Q: The target is bacterial redox-active disulfide protein 2.

Target sequence: MVEAEAAKTIAGVKVLGSGCAKCHALEDATRAALAELHMETTIDHVTDFSQIATYGVMTTPALVVDDKVVSYGKVLKKDEAKALIQKVRG

Starting minibinder: SLSFRDNLGRKFRVIVEDKDGNIETVIVIPMINSDGKRVIVVIIRPDDTVFIYPADPNDDDLEDQIRKGLDSMLKYQGKSSVKSFRIELLN

Structure prediction before any mutation:
């Protein structure tokens, strides 16, 4: 089991991945979800593999909400991202 | 054999065959995470998904670490384990 040893840096929403089309699709769906929830829509896209590894995910793309990995290895639709964000924040 | 720690950050093209005869070509990068405390094997697939294997810090055999990462990736994909693979250093 790998623990993320990097200290939590910034609360908020992050997308982890190489910057590929799947990562951008996840980012777009997440941004739309945040907008519908009337939340800040700023998303950090982390592309550095050495940094991504600190979150302990096994595969990309991944979604991080307030330092919690809520999804990995899939591209969420807007409503799926919305539900996961609400579970963490709501 | 090649040393894992002597090859950190280097990109390898790896052609892997599973026991069912399926062949996949990936890019593999042995790395240390950003805090410098843990070693990993990064596997970049042709569909741009990335698999990150937490490597064994006590195993300096690069090919063994790559095989373990490939086995983990194939298992995640629902495929059979590694039959063979071939490594080519890119840079």
């Amino acid at each position: 089991m790998v623990e993320a040893e990097a200290a939590k840096t910034i609360a908020g929403v992050k997308v982890l991945g190489s910057g590929c089309a799947k990562c951008h699709a996840l980012e777009d769906a997440t941004r739309a979800a945040l907008a519908e929830l009337h939340m800040e829509t700023t998303i950090d896209h982390v592309t550095d593999f050495s940094q991504i590894a600190t979150y302990g995910v096994m595969t990309t793309p991944a979604l991080v909400v307030d330092d919690k990995v809520v999804s990995y290895g899939k591209v969420l639709k807007k409503d799926e991202a919305k539900a996961l964000i609400q579970k963490v924040r709501g | 054999s090649l040393s894992f720690r002597d090859n950190l950050g280097r990109k390898f093209r790896v052609i892997v065959e599973d026991k069912d005869g399926n062949i996949e070509t990936v890019i593999v990068i042995p790395m240390i995470n950003s805090d410098g405390k843990r070693v990993i094997v990064v596997i970049i697939r042709p569909d741009d998904t990335v698999f990150i294997y937490p490597a064994d810090p006590n195993d300096d055999d690069l090919e063994d670490q790559i095989r373990k990462g490939l086995d983990s990736m194939l298992k995640y994909q629902g495929k059979s384990s590694v039959k063979s693979f071939r490594i080519e250093l890119l840079n």

A: Nothing here is measured; all structures and effects on binding are computed predictions.

Q: What would you expect from D to T at position 48 of the binder?

A: Expect weaker binding. In the parent, the best design so far, D48 on strand 4 hydrogen-bonds through its backbone to target S18. The mutant cannot be placed reliably on the target, so the cause is unclear.

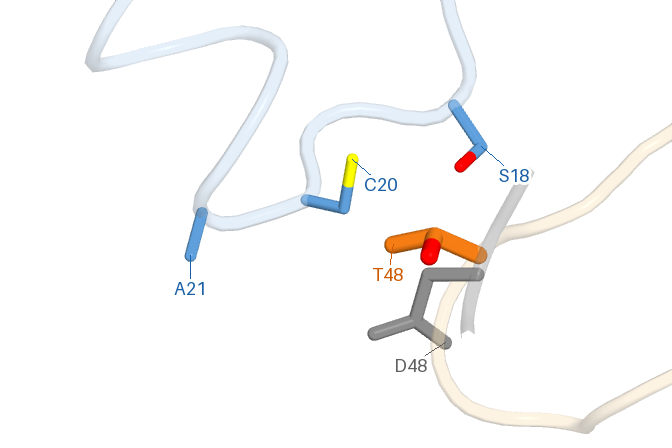
D to T at position 48, with the old side chain gray, the new one orange, and target S18, C20 and A21 blue. Here and below, any dashes link polar atoms that lie close in one sampled model; the text counts only contacts that most of the models share.

Q: Is F to Y at position 51 an improvement?

A: No, predicted binding is neither better nor worse. Either ring rests against target M58 from strand 4, and the added hydroxyl finds no apparent partner. F51 stays.

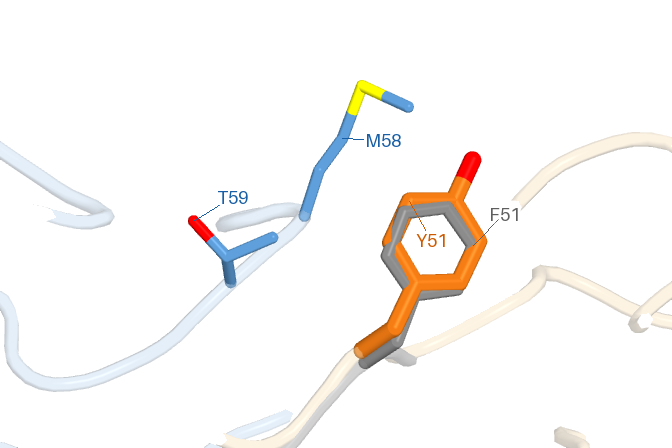
F to Y at position 51, with target M58 and T59.

Q: With P to Y at position 54, is binding tightened or loosened?

A: Greatly tightened, the prediction says. Proline, on strand 4, has no lasting target contact. Tyrosine lies against target A53, G56 and V57 and hydrogen-bonds to the V57 backbone, so ring and hydroxyl both seem useful. Binder R38 also gains a bond to the target's A53 backbone. This mutant becomes the parent.

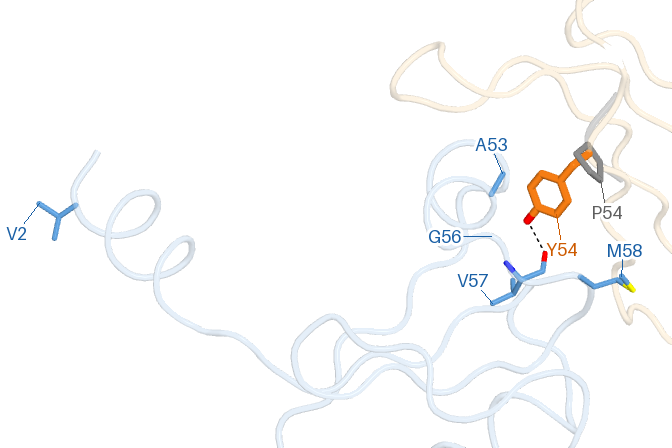
P to Y at position 54, with target A53, G56 and V57.

Q: Does Y to M at position 54, with Y to F at position 76, leave binding intact?

A: No, it severely impairs predicted binding. Methionine only grazes target A53 and G56, and the bond to V57 disappears. On helix 1, F76 keeps tyrosine's contacts with target M58 and T59 and adds Y72. This pair alone cannot apportion the blame.

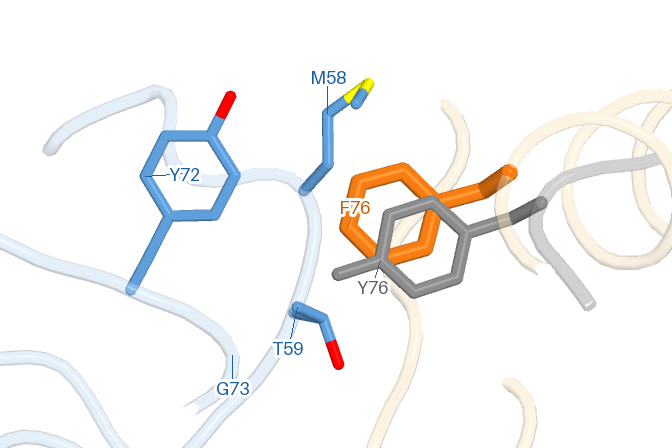
Y to F at position 76, with target M58, T59 and Y72.

Q: What should I expect from Y to R at position 54?

A: Expect much weaker binding. Arginine never settles against the target, and binder R38 loses its bond to target A53. A flexible, charged chain seems a poor substitute for a ring on this uncharged patch.

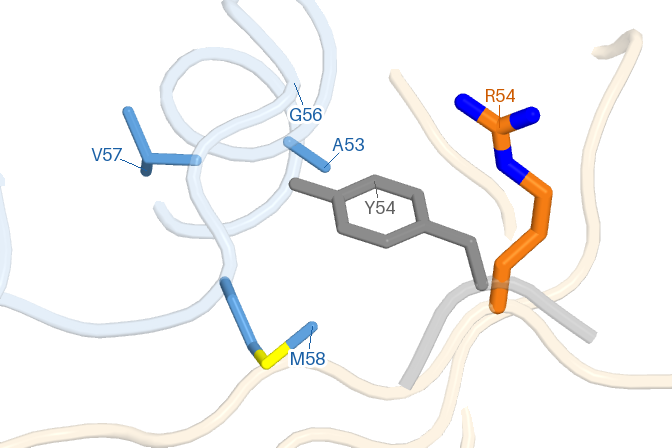
Y to R at position 54, with target A53, G56 and V57.

Q: Is Y to M at position 54 an improvement on its own?

A: No, a large predicted regression, even with binder Y76 retained. Methionine again just brushes target A53 and G56 and cannot supply tyrosine's hydrogen bond. Being hydrophobic is apparently not enough.

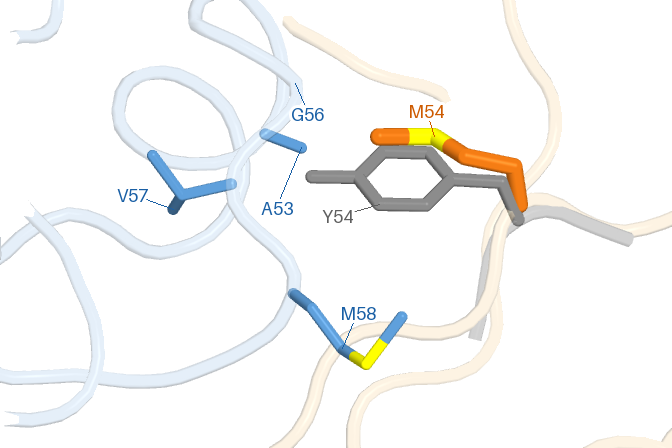
Y to M at position 54, with target A53, G56 and V57.

Q: Does I to S at position 40 tighten or loosen binding?

A: It loosens it, by the look of the model. Isoleucine on strand 3 presses against target A53, which the small, polar serine hardly reaches. Binder R38 and I52 also lose contact with that alanine, suggesting that position 40 supports the surrounding fit.

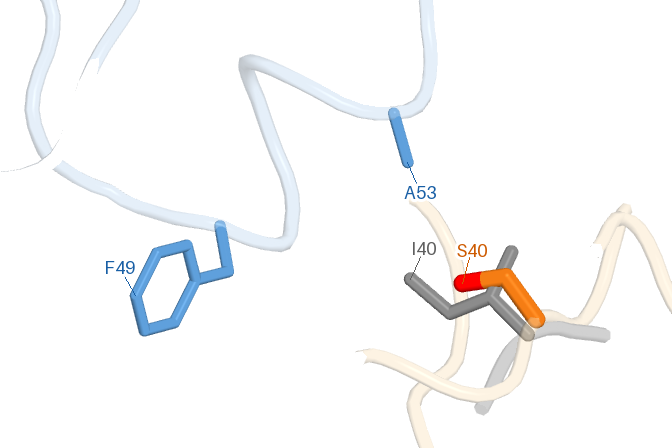
I to S at position 40, with target F49 and A53.

Q: Does binding hold up with S to L at position 34 and Y to A at position 76?

A: No, predicted binding falls sharply. In its loop, L34 keeps serine's backbone bond to target S50 and its packing against S50 and Q51. Binder A76 gives up the ring's contacts with target M58 and T59. That loss is a plausible cause, but neither replacement appears alone.

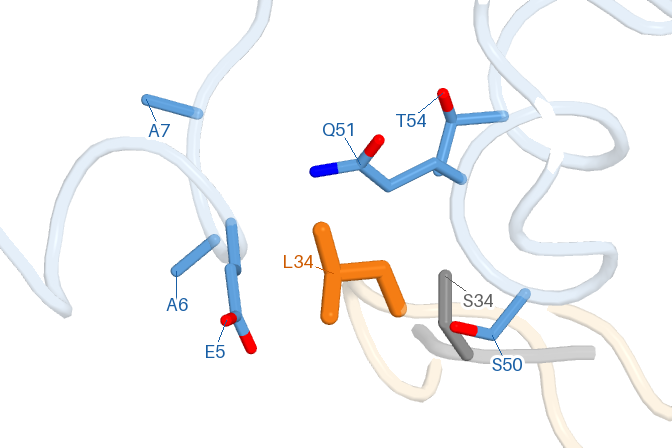
S to L at position 34, with target S50, Q51 and T54.

Q: What would you expect from I to V at position 40?

A: Stronger binding, probably, going by the prediction. Valine still sits against target A53, while binder R38 and Y54 gain hydrogen bonds to the target backbone at T54 and A53, respectively. A shorter but still nonpolar side chain may let its neighbors settle closer. The parent now carries V40 and Y54.

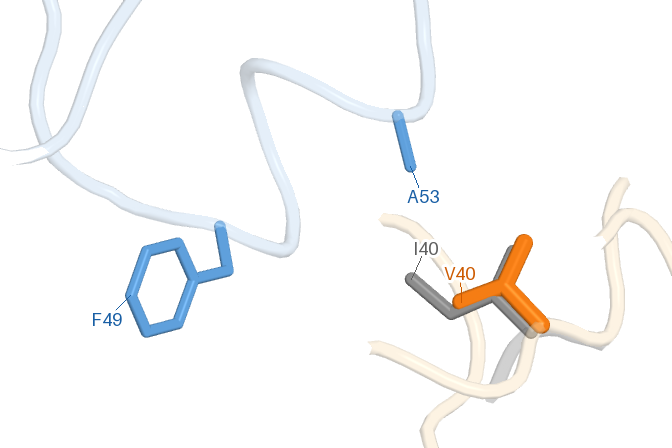
I to V at position 40, with target F49 and A53.

Q: Does Y to N at position 54 improve on that parent?

A: No, a predicted regression. Tyrosine's packing and its bonds to target A53 and V57 vanish. Asparagine can form hydrogen bonds, but is probably too short to make these.

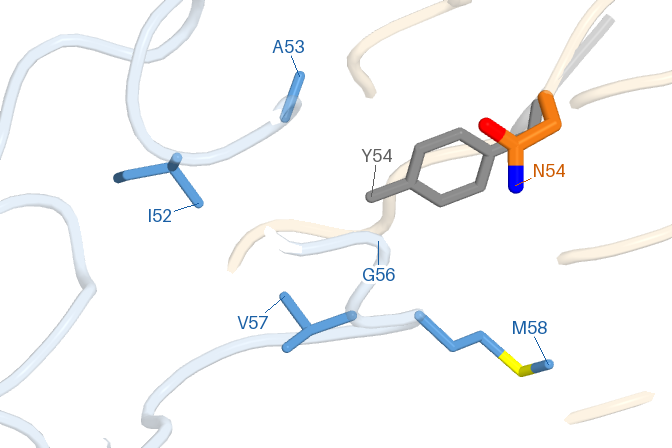
Y to N at position 54, with target A53, G56 and V57.

Q: With F to L at position 51 and I to V at position 52, is binding tighter or looser?

A: Far looser, as modelled, and the binder shifts on the target. Leucine only skims target V57, M58 and T59, where phenylalanine packs against the latter two. Valine keeps isoleucine's backbone bond to target M58 and contact with A53, and adds F49. Shrinking two neighbors on strand 4 may unseat it, though their effects cannot be separated.

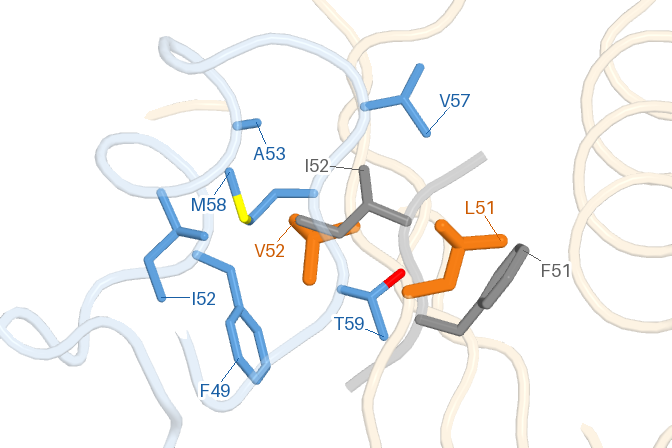
F to L at position 51 and I to V at position 52, with target F49, A53, M58 and T59.

Q: Does N to T at position 33 leave binding intact?

A: Yes, essentially untouched in the prediction. This loop residue still meets target A53 but loses its hydrogen bond to T54. Binder S34 and R38 also lose bonds, while D35 gains contact with target T54. Those bonds seem dispensable, and the parent stays.

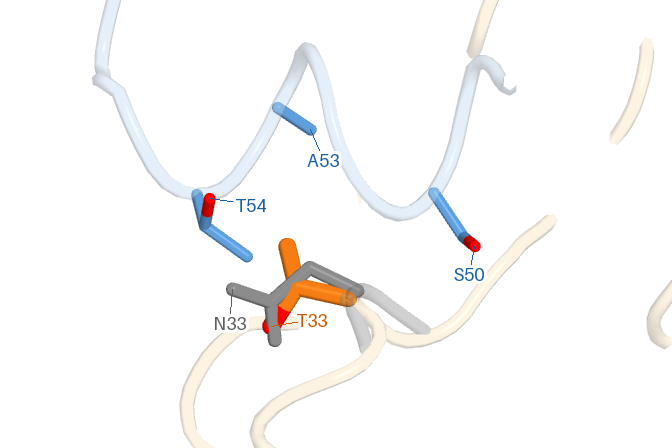
N to T at position 33, with target S50, A53 and T54.

Q: What should come of V to L at position 42 with D to M at position 48?

A: Expect roughly unchanged binding. On strand 3, leucine loses valine's contact with target F49, while methionine keeps the backbone bond to target S18. Both replacements could be neutral, or they could offset each other. Neither is kept.

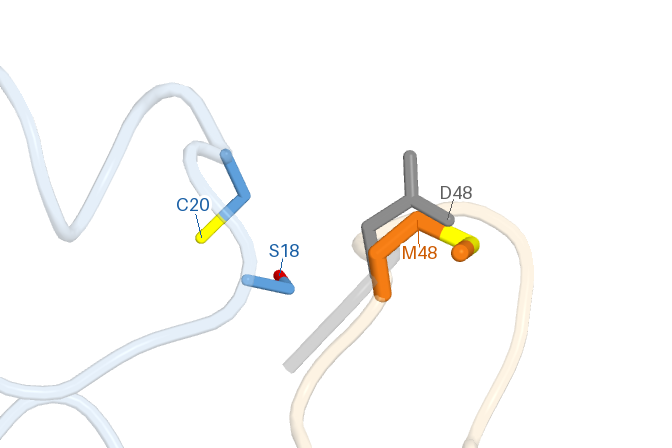
D to M at position 48, with target S18 and C20.

Q: Is V to T at position 50 an improvement?

A: No, predicted binding is about level, so V50 stays on strand 4. Threonine, similar in shape, keeps the contact with target F49 and the backbone bonds to T60. It trades packing against T60 for another hydrogen bond, apparently an even exchange.

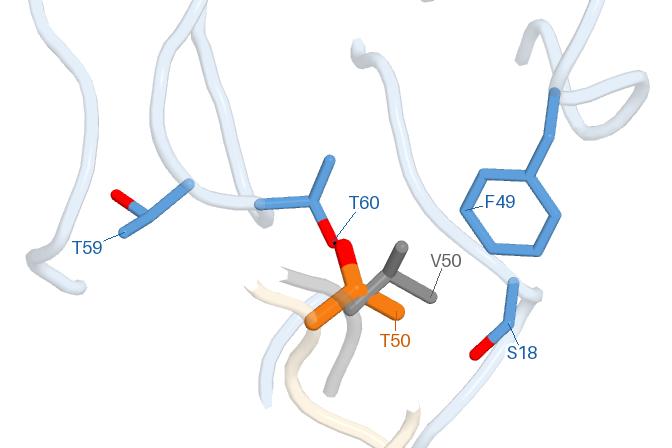
V to T at position 50, with target F49 and T60.

Q: Does V to F at position 50 tighten or loosen binding?

A: It loosens it in the model. The ring adds target S18 and I52 to valine's contacts, but binder Y54 loses its bond to target A53. The extra bulk may disturb the fit farther along the strand.

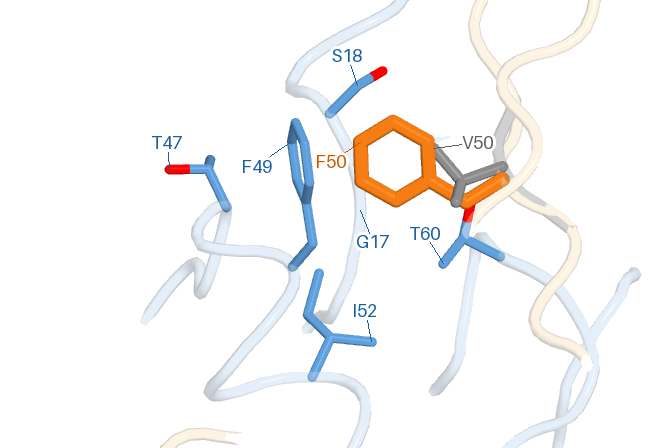
V to F at position 50, with target S18, F49, I52 and T60.

Q: Do M to Y at position 31 and V to N at position 50 leave binding intact?

A: No, predicted binding is badly impaired. On strand 2, tyrosine keeps methionine's contact with target F49 but loses S50. Asparagine retains valine's contacts and adds a bond to target T60. A polar amide may be costly to bury beside target F49, but neither replacement is isolated.

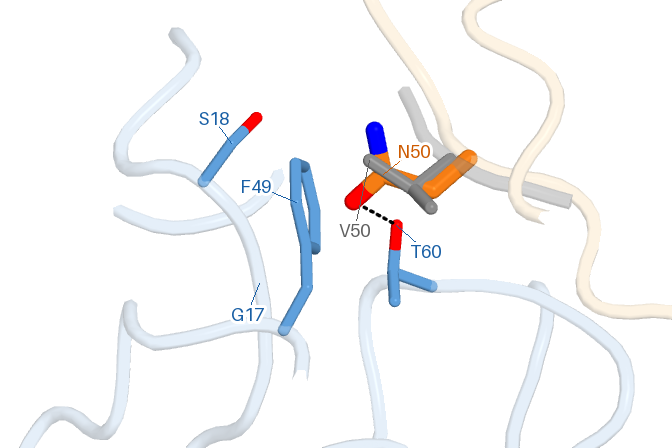
V to N at position 50, with target S18, F49 and T60.

Q: What would you expect from N to T at position 33 with D to G at position 48?

A: Expect stronger binding, and both join the parent. Threonine again keeps target A53 and drops the bond to T54. Since it is neutral alone, glycine probably makes the difference, at least in this pairing. Binder G48 makes the same backbone bond to target S18 as aspartate, so the contacts do not explain the gain.

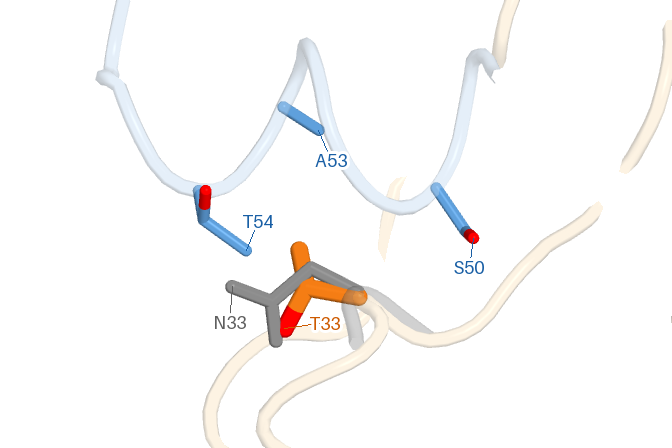
N to T at position 33, with target S50, A53 and T54.

Q: Is F to M at position 51 an improvement?

A: No, a computed regression. Methionine holds on to target T59 but loses M58. A broad aromatic ring seems better at covering this loop, so F51 stays.

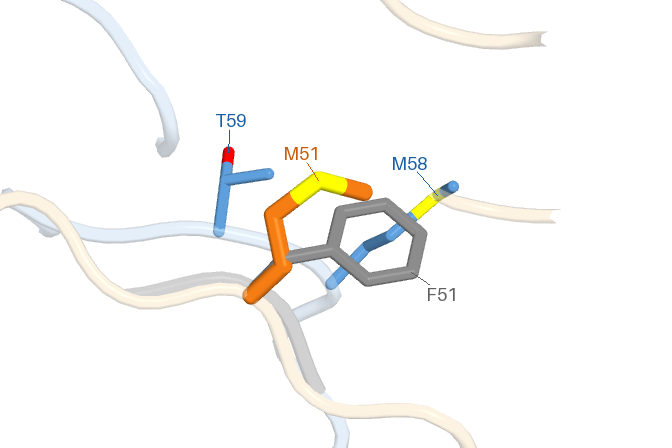
F to M at position 51, with target M58 and T59.

Q: Which design ranks highest overall?

A: The one with T33, V40, G48 and Y54. It is predicted to bind far better than the start, with a confidently modelled interface.

Its sequence: SLSFRDNLGRKFRVIVEDKDGNIETVIVIPMITSDGKRVVVVIIRPDGTVFIYYADPNDDDLEDQIRKGLDSMLKYQGKSSVKSFRIELLN

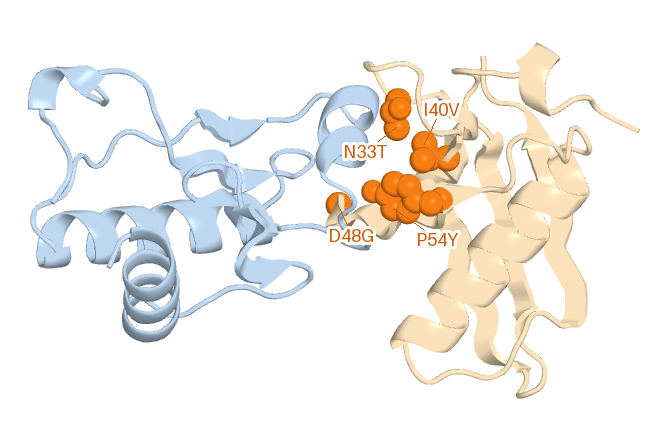
The final complex, with the target pale blue, the binder pale orange, and side chains that differ from the start as orange spheres.

Q: What does this target want from a binder?

A: The predictions favor a strand whose backbone bonds to target S18, T60 and M58 through binder positions 48, 50 and 52. Along it, they favor tyrosine at 54 to cover target A53, G56 and V57, an aromatic ring at 51 against target M58, and compact valine or threonine at 50. Glycine suits 48, at least alongside T33. Around that strand, the best model has valine at 40 against target A53, nonpolar side chains at 29, 31, 42 and 44 around target F49, and tyrosine at 76 over target M58 and T59.

They disfavor proline, methionine, arginine or asparagine at binder position 54, serine at 40, threonine at 48, phenylalanine at 50 and methionine at 51. Also disfavored, though seen only as pairs, are binder L51 with V52, L34 with A76, and Y31 with N50.